Designing a nanobody against ribonuclease P protein subunit p14

The target was ribonuclease P protein subunit p14, from jawed vertebrates: MPALATTYERIVYKNPSEYHYMKVCLEFQDHGVGLNAAQFKQLLISALKDLFGEVGAALPVDVLTYEEKTLSAILRICSSGLVKLWSSLTLLGSYKGKKCAFRVIQVSPFLLALSGNSRELILD

The starting nanobody, numbered sequentially along its chain, was: QVQLVESGGGLVQAGGSLRLSCAASGFTLSSILTWWYRQAPGKEREWVAAILSDESLPWYADSVKGRFTISRDNAKNTVYLQMNSLKPEDTAVYYCNVIEQSSSWGSYLYWGQGTQVTVSA

Folding the sequences together gives this model.
Amino acid sequence: MPALATTYERIVYKNPSEYHYMKVCLEFQDHGVGLNAAQFKQLLISALKDLFGEVGAALPVDVLTYEEKTLSAILRICSSGLVKLWSSLTLLGSYKGKKCAFRVIQVSPFLLALSGNSRELILD
Amino acid sequence: QVQLVESGGGLVQAGGSLRLSCAASGFTLSSILTWWYRQAPGKEREWVAAILSDESLPWYADSVKGRFTISRDNAKNTVYLQMNSLKPEDTAVYYCNVIEQSSSWGSYLYWGQGTQVTVSA
């Protein structure tokens, strides 16, 4: 496994588990619903607050990327907050009276593991 | 109504293995997110593993990574936690939490009563 093993070993080498990264998208039952980045961030905070109160609302969540046309994002959260964020997003069912759901596509302690195309990953 | 029963706990010597089960009934498995967490007396809850209904996103806390494996049998509505290389610090009551997503866009959070795991030195 010479060449593939070399690539695999680089990917598997672990960074500290201080943070976890979550690739998500937001889906609506009805078409044509849009959110800008600020609205998307506020929805995350609201979902956390709805389930965990002010402790959830205070949880630092970084939106590393956000694509408005697909309502998709890469999120960063401290590892101790991962379960709260994941649970809150899964339980969210509506936005401004419109039925919706987050889809958690991938969760990883490694940012690069979330993208099959690292050339499209842009960190702000 | 979702009904959760944890089982498979017990007393085991350090280095041993146990497999915990969390059996859910009353709903389809495709919409369920399952968490395992544990709590020892006087300690905070520790979330140890999670899995989606399609088994595509297993997650593990660093304290158990490489030793614990979460898996799911969708036909039986059951989630498993295989615990290998057990250490005394793994001693706790283990709970599963299940988030049920109904055929509507609503979801519910359920939890069981827990199963005791005791690891002797």
């Amino acid at each position: 496994m010479p060449a593939l093993a070399t690539t695999y070993e680089r990917i598997v080498y672990k960074n500290p588990s201080e943070y976890h990264y979550m690739k998500v998208c937001l889906e609506f039952q009805d078409h044509g619903v849009g959110l800008n980045a600020a609205q998307f961030k506020q929805l995350l905070i609201s979902a956390l607050k709805d389930l965990f109160g002010e402790v959830g609302a205070a949880l630092p969540v970084d939106v590393l990327t956000y694509e408005e046309k697909t309502l998709s994002a890469i999120l960063r959260i401290c590892s101790s907050g991962l379960v709260k964020l994941w649970s809150s997003l899964t339980l969210l069912g509506s936005y401004k009276g419109k039925k919706c759901a987050f889809r958690v596509i991938q969760v990883s302690p490694f940012l690069l593991a979330l993208s099959g195309n690292s050339r499209e990953l842009i960190l702000d | 109504q979702v009904q959760l029963v944890e089982s498979g706990g017990g007393l085991v010597q350090a280095g041993g293995s146990l497999r915990l089960s969390c059996a859910a009934s009353g709903f389809t498995l495709s919409s369920i997110l399952t968490w395992w967490y544990r709590q020892a007396p006087g300690k905070e809850r520790e979330w140890v593993a999670a899995i989606l209904s399609d088994e595509s996103l297993p997650w593990y806390a660093d304290s158990v990574k490489g030793r614990f494996t979460i898996s799911r049998d969708n036909a039986k509505n059951t989630v498993y936690l295989q615990m290998n290389s057990l250490k005394p610090e793994d001693t706790a009551v283990y709970y599963c939490n299940v988030i049920e997503q109904s055929s509507s866009w609503g979801s519910y959070l359920y939890w069981g009563q827990g199963t005791q795991v005791t690891v002797s030195a």

All structures, and the effect of every mutation, were inferred from computed predictions rather than measured.

The mutation S107E, in CDR3, was predicted to make the binder less potent than the starting design. Neither sequence could be placed on the target with confidence, so no contacts explained the difference. Ser107 stayed.

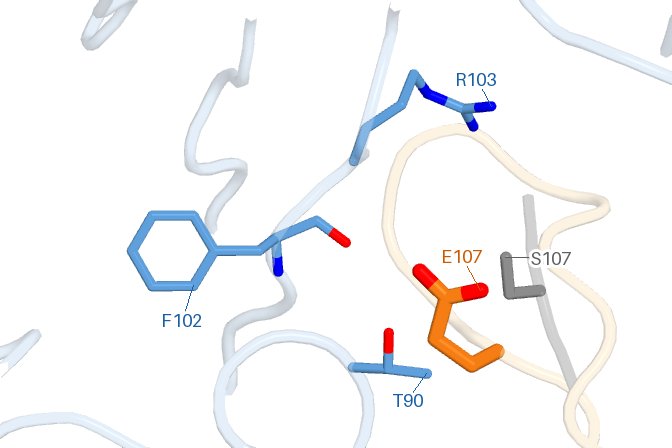
S107E near target Thr90, Phe102 and Arg103, with the old binder laid onto the new pose; in close-ups the old side chain is gray, the new one orange and the target's residues blue. Throughout, dashed lines are the polar contacts of just the one model drawn; the description keeps to bonds found in a majority of the models.

Predicted binding after Q101I, also in CDR3, was worse than that of the starting design. The mutation replaced a polar amide with a branched hydrocarbon, but the binder's position remained too uncertain to say why that mattered. Gln101 was retained.

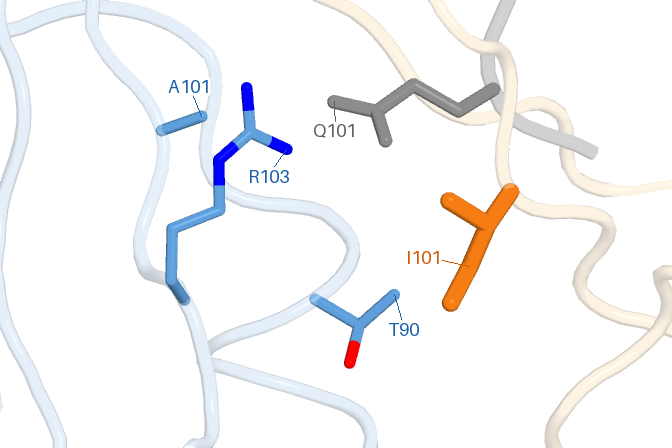
Q101I with target Thr90, Ala101 and Arg103.

For the W59I variant, in CDR2, computed affinity stayed about level. The model did now settle on a placement, with Ile59 resting against the target's Leu82. That hydrophobic contact came with no overall advantage, and the mutation was not carried forward.

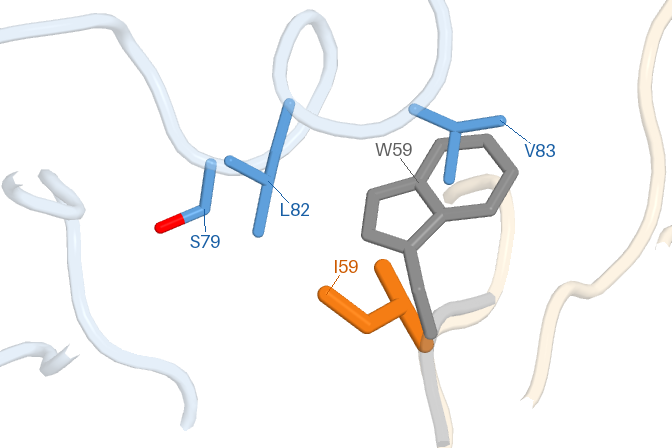
W59I with target Ser79, Leu82 and Val83, the old binder laid onto the new pose.

Modelled affinity after W35E, in CDR1, stood below that of the starting design. A large aromatic side chain had become a charged one, but with no reliable complex on either side, the loss could not be traced to a contact. Trp35 stayed.

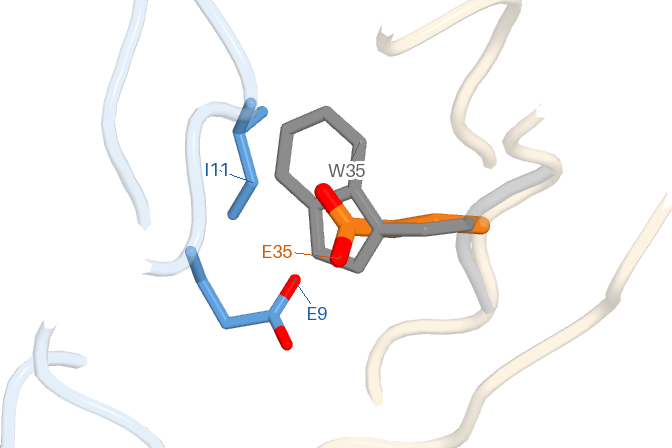
W35E with target Glu9 and Ile11, the old binder laid onto the new pose.

The L109E variant, in CDR3, was a weaker predicted binder than the starting design. Again an acid replaced a hydrophobic residue, and again the binding mode was unresolved. Leu109 was kept.

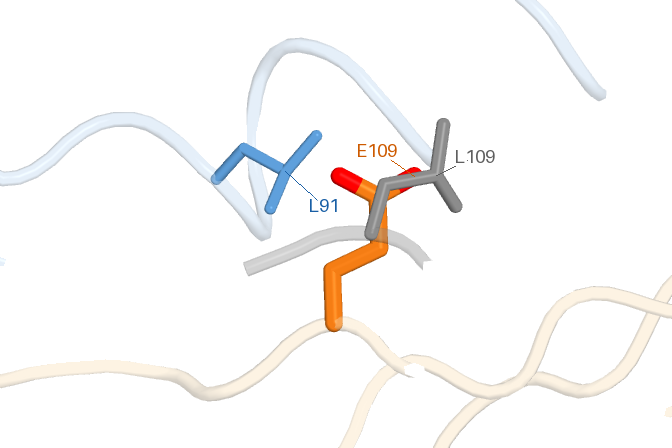
L109E with target Leu91.

Y108R, one position earlier in the same loop, gave a binder expected to bind about as strongly as the starting design. With neither one convincingly docked, the tie said little about what this position needed. The starting sequence remained the best design so far.

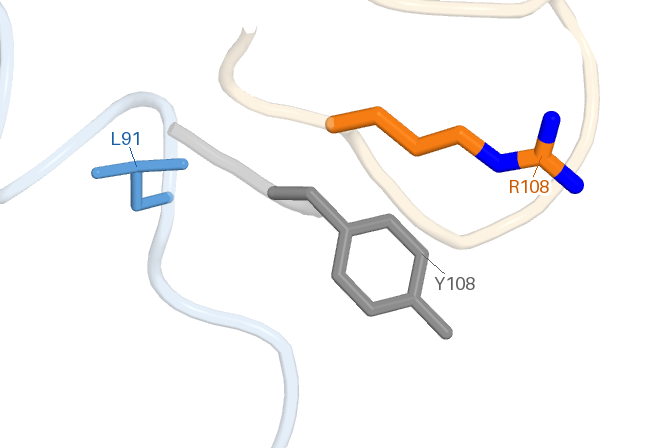
Y108R with target Leu91.

L33W, in CDR1, was predicted to make the binder far more potent. Where the leucine version had no dependable placement, Trp33 lay against the target's helical residues Val83, Trp86, Ser87 and Thr90, and formed a hydrogen bond with Thr90. Tryptophan offers a broad nonpolar face together with a ring NH that can donate a hydrogen bond. That combination probably suited this mix of hydrophobic and hydroxyl-bearing side chains and helped anchor the nanobody. The L33W variant became the best design so far.

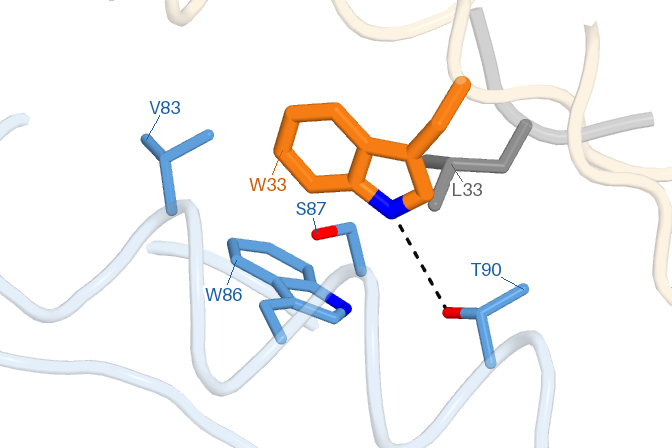
L33W with target Val83, Trp86, Ser87 and Thr90.

Computed binding after W105Y, in CDR3, was on par with that of the best design so far. Trp105 had covered the target's Glu27, Phe28, Gln29, Lys99, Cys100 and Ala101, a patch made mostly of strand residues. Tyr105 reached all of these except Ala101, while the binder's Trp59 gained a hydrogen bond to the backbone of target Ser80. The smaller aromatic ring apparently did much the same job, and Trp105 was left in place.

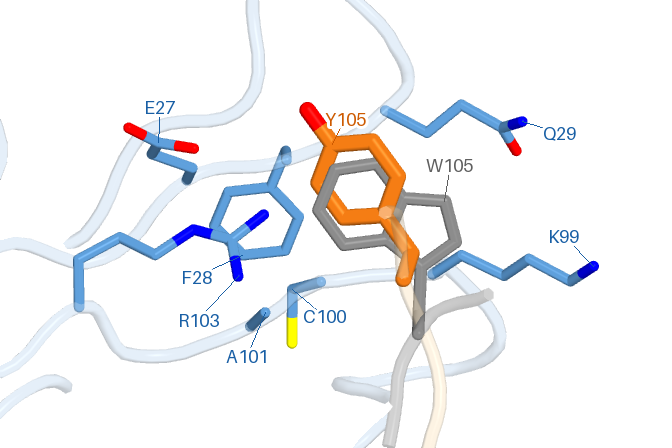
W105Y with target Glu27, Phe28, Gln29, Lys99, Cys100 and Ala101.

For the Q101F variant, predicted affinity fell sharply. Gln101 had formed a hydrogen bond with the backbone of the target's Phe102, and with phenylalanine in its place the whole binder lost its well-defined position. A rigid, nonpolar ring may have fitted poorly beside polar backbone groups. This agreed with the earlier isoleucine result in suggesting that position 101 disfavored hydrophobic residues. The mutation was discarded.

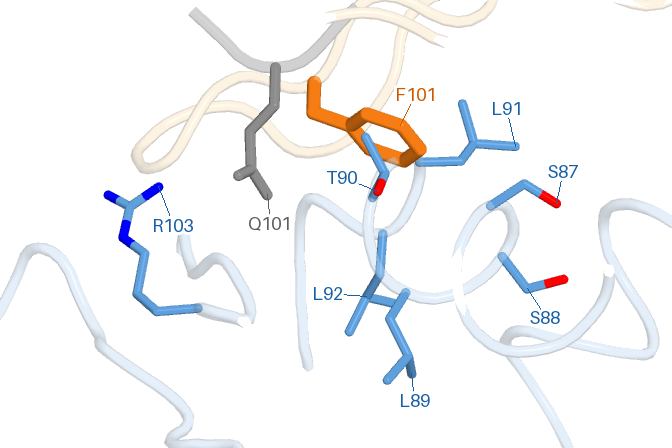
Q101F with target Ser87, Thr90, Leu91 and Arg103, the variant laid onto the earlier design's pose.

Modelled affinity after S104Y, in CDR3, stood above that of the best design so far. Ser104 had made no consistent contact. Tyr104 hydrogen-bonded to the target's Glu27, lay against the target's Arg103, and bonded to that arginine through the backbone as well. Tyrosine plausibly suited this charged pair because its hydroxyl can donate to a carboxylate while its ring rests along an arginine side chain.

Elsewhere, the binder's Trp59 gained a hydrogen bond to the backbone of target Ser80, and its Leu109 met target Leu51. Gln101 lost its bond to target Phe102, so that bond was evidently dispensable here. S104Y was carried forward alongside L33W.

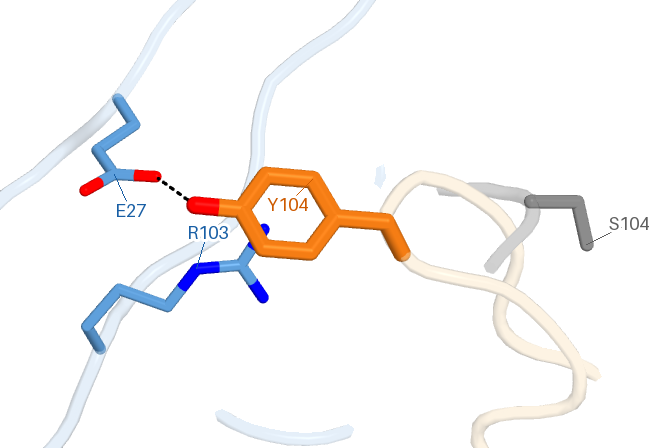
S104Y with target Glu27 and Arg103, the old binder laid onto the new pose.

The Y108R variant, made this time on the design carrying L33W and S104Y, was a much weaker predicted binder than its parent. Both tyrosine and arginine only grazed the target's Leu91, so local contacts did not explain the drop. Farther away, the binder's Trp35 lost its packing against target Phe52, Val83 and Lys84 and met Leu51 instead. Tyr108 may have supported the binding geometry indirectly, a role that could have gone unseen while the binder had no settled position. The tyrosine was kept.

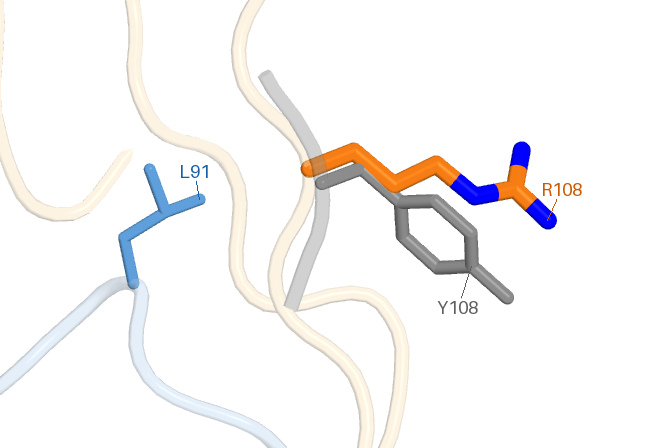
Y108R with target Leu91.

G106E, in CDR3, gave a binder expected to bind about as strongly as the best design so far. Gly106 had no regular partner, whereas Glu106 formed a salt bridge with the target's Lys99. Meanwhile the binder's Leu57 lost contact with target Val83. That loss may have offset the gain, or the salt bridge may have been worth little, as is common for charge pairs exposed to water. Gly106 stayed.

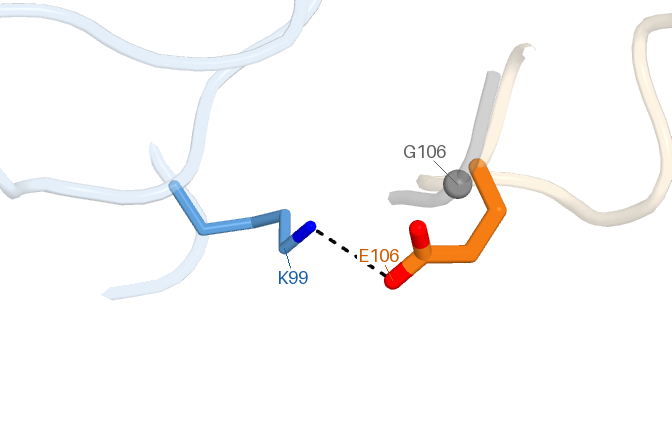
G106E with target Lys99.

Together, Q101R and W105Y were predicted to make the binder far less potent than the best design so far. Gln101 had only brushed the target's Arg103, and Arg101 now put a second positive charge near it. Tyr105 kept most of the tryptophan's contacts, losing target Lys99 but adding a hydrogen bond to the backbone of target Phe28.

The binder also shifted on the target. Its Trp33 lost the hydrogen bond to Thr90, its Trp35 left Phe52 and Val83, and its framework residue Trp47 came against Val83. Charge repulsion might have contributed, but the decline could not be assigned to either mutation alone. Neither was kept.

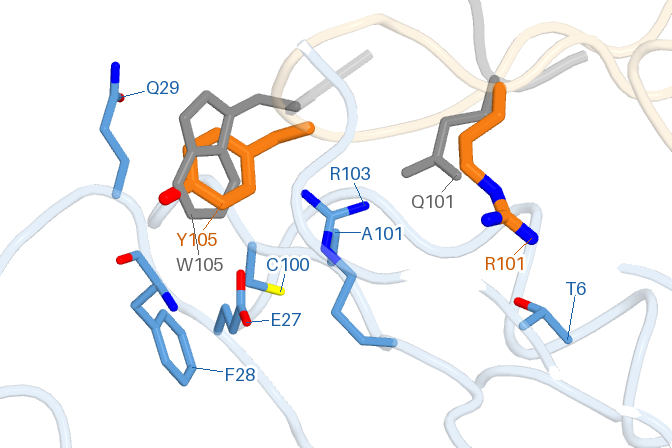
Q101R and W105Y with target Glu27, Phe28, Gln29, Cys100, Ala101 and Arg103.

Computed binding after L29S and L57F together was better than that of the best design so far. Position 29, in CDR1, made no lasting contact as either leucine or serine. In CDR2, Leu57 had touched the target's Val83 and Trp86, while Phe57 kept Trp86 and exchanged Val83 for Leu82 and Val107. An aromatic ring could reasonably span this hydrophobic patch between helix and strand better than leucine. However, neither mutation was tested separately, so the credit belonged to the pair, and both were carried forward.

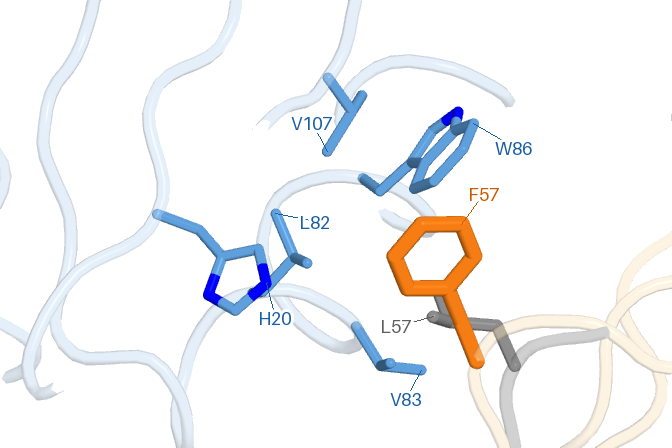
L57F with target His20, Leu82, Val83, Trp86 and Val107.

For the I32V variant, in CDR1, predicted affinity stayed about level. Neither isoleucine nor valine engaged the target consistently, which probably explained why removing one carbon mattered so little, even next door to the binder's Trp33. Ile32 was retained.

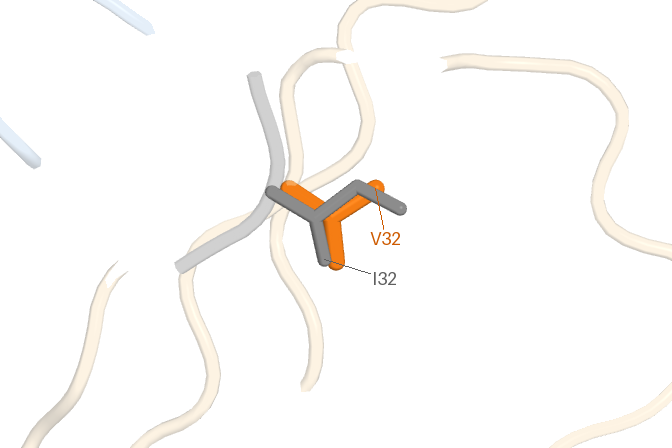
I32V, with no target residue close enough to be drawn.

Modelled affinity after Q101R alone stood roughly level with that of the best design so far. As before, a glancing contact with the target's Arg103 gave way to two like charges close together. Repulsion alone was therefore a poor explanation for the earlier double mutant, whose decline may have depended on the pairing with W105Y or on its different parent sequence. Arginine, flexible and polar like glutamine, was tolerated here but offered no gain, so Gln101 stayed.

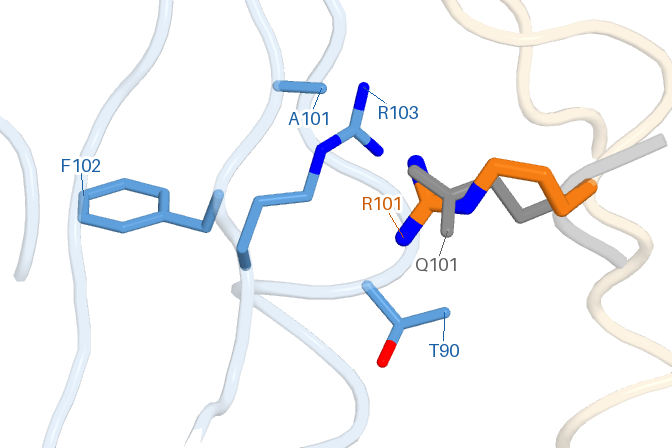
Q101R with target Thr90, Ala101, Phe102 and Arg103.

The S31I variant, in CDR1, was essentially no different from the best design so far in predicted binding. Neither side chain held any steady contact with the target. The binder's Tyr104 gained a hydrogen bond to target Arg103, but without an overall benefit, and the mutation was not adopted.

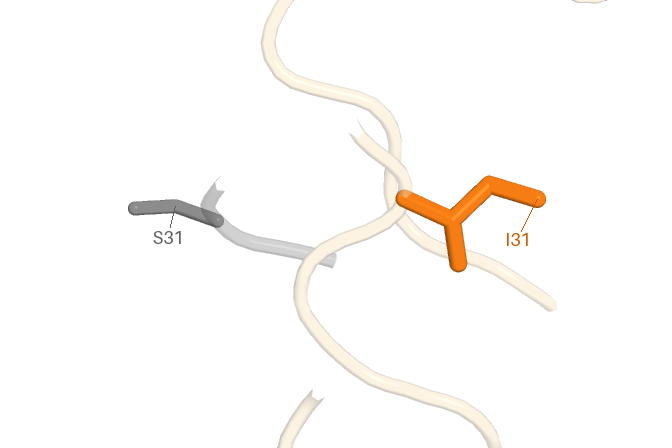
S31I with the old binder laid onto the new pose and no target residue close enough to be drawn.

The best design overall carried L29S, L33W, L57F and S104Y. It had a confidently modelled interface and was predicted to bind far better than the starting nanobody. Its sequence was: QVQLVESGGGLVQAGGSLRLSCAASGFTSSSIWTWWYRQAPGKEREWVAAILSDESFPWYADSVKGRFTISRDNAKNTVYLQMNSLKPEDTAVYYCNVIEQSSYWGSYLYWGQGTQVTVSA

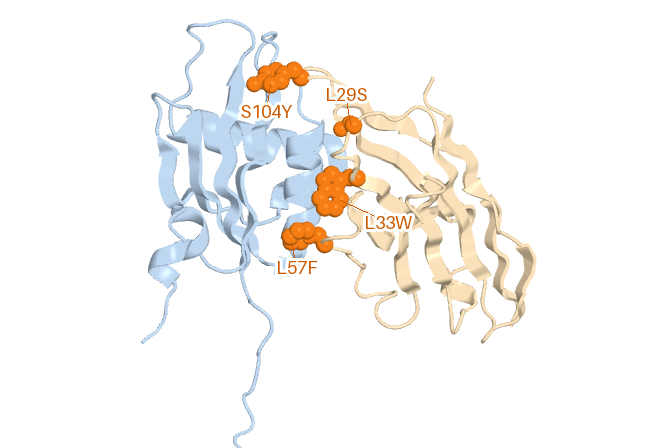
The whole final complex, with the target in pale blue, the binder in pale orange and the side chains that differ from the start as orange spheres.

The predictions favored a binder that covered the target's helical surface with large aromatic side chains. Trp33, which brought the decisive gain, lay over Val83, Trp86, Ser87 and Thr90. Trp35 packed against Phe52, Val83 and Lys84 and hydrogen-bonded to Ser87, while Trp59 met Val83, Lys84 and the backbone of Ser80. Phe57 covered Leu82, Trp86 and Val107. The binder's Trp47, Leu52, Ile99 and Leu109 added nonpolar packing around target Phe52, Trp86 and Leu91, and its Ser107 bonded to the backbone of target Thr90.

On the neighboring strands, the predictions favored a hydrogen-bonding aromatic at binder position 104, facing target Glu27 and Arg103, and a broad ring at 105, where tyrosine matched tryptophan as a single mutation. They disfavored hydrophobic residues at 101, arginine at 108 once the binder was docked, and Q101R combined with W105Y. Glutamate at 35, 107 or 109 was also disfavored, though tested only before the binder had a settled position. An added salt bridge to target Lys99 and changes at the noncontacting binder positions 31 and 32 offered no predicted advantage.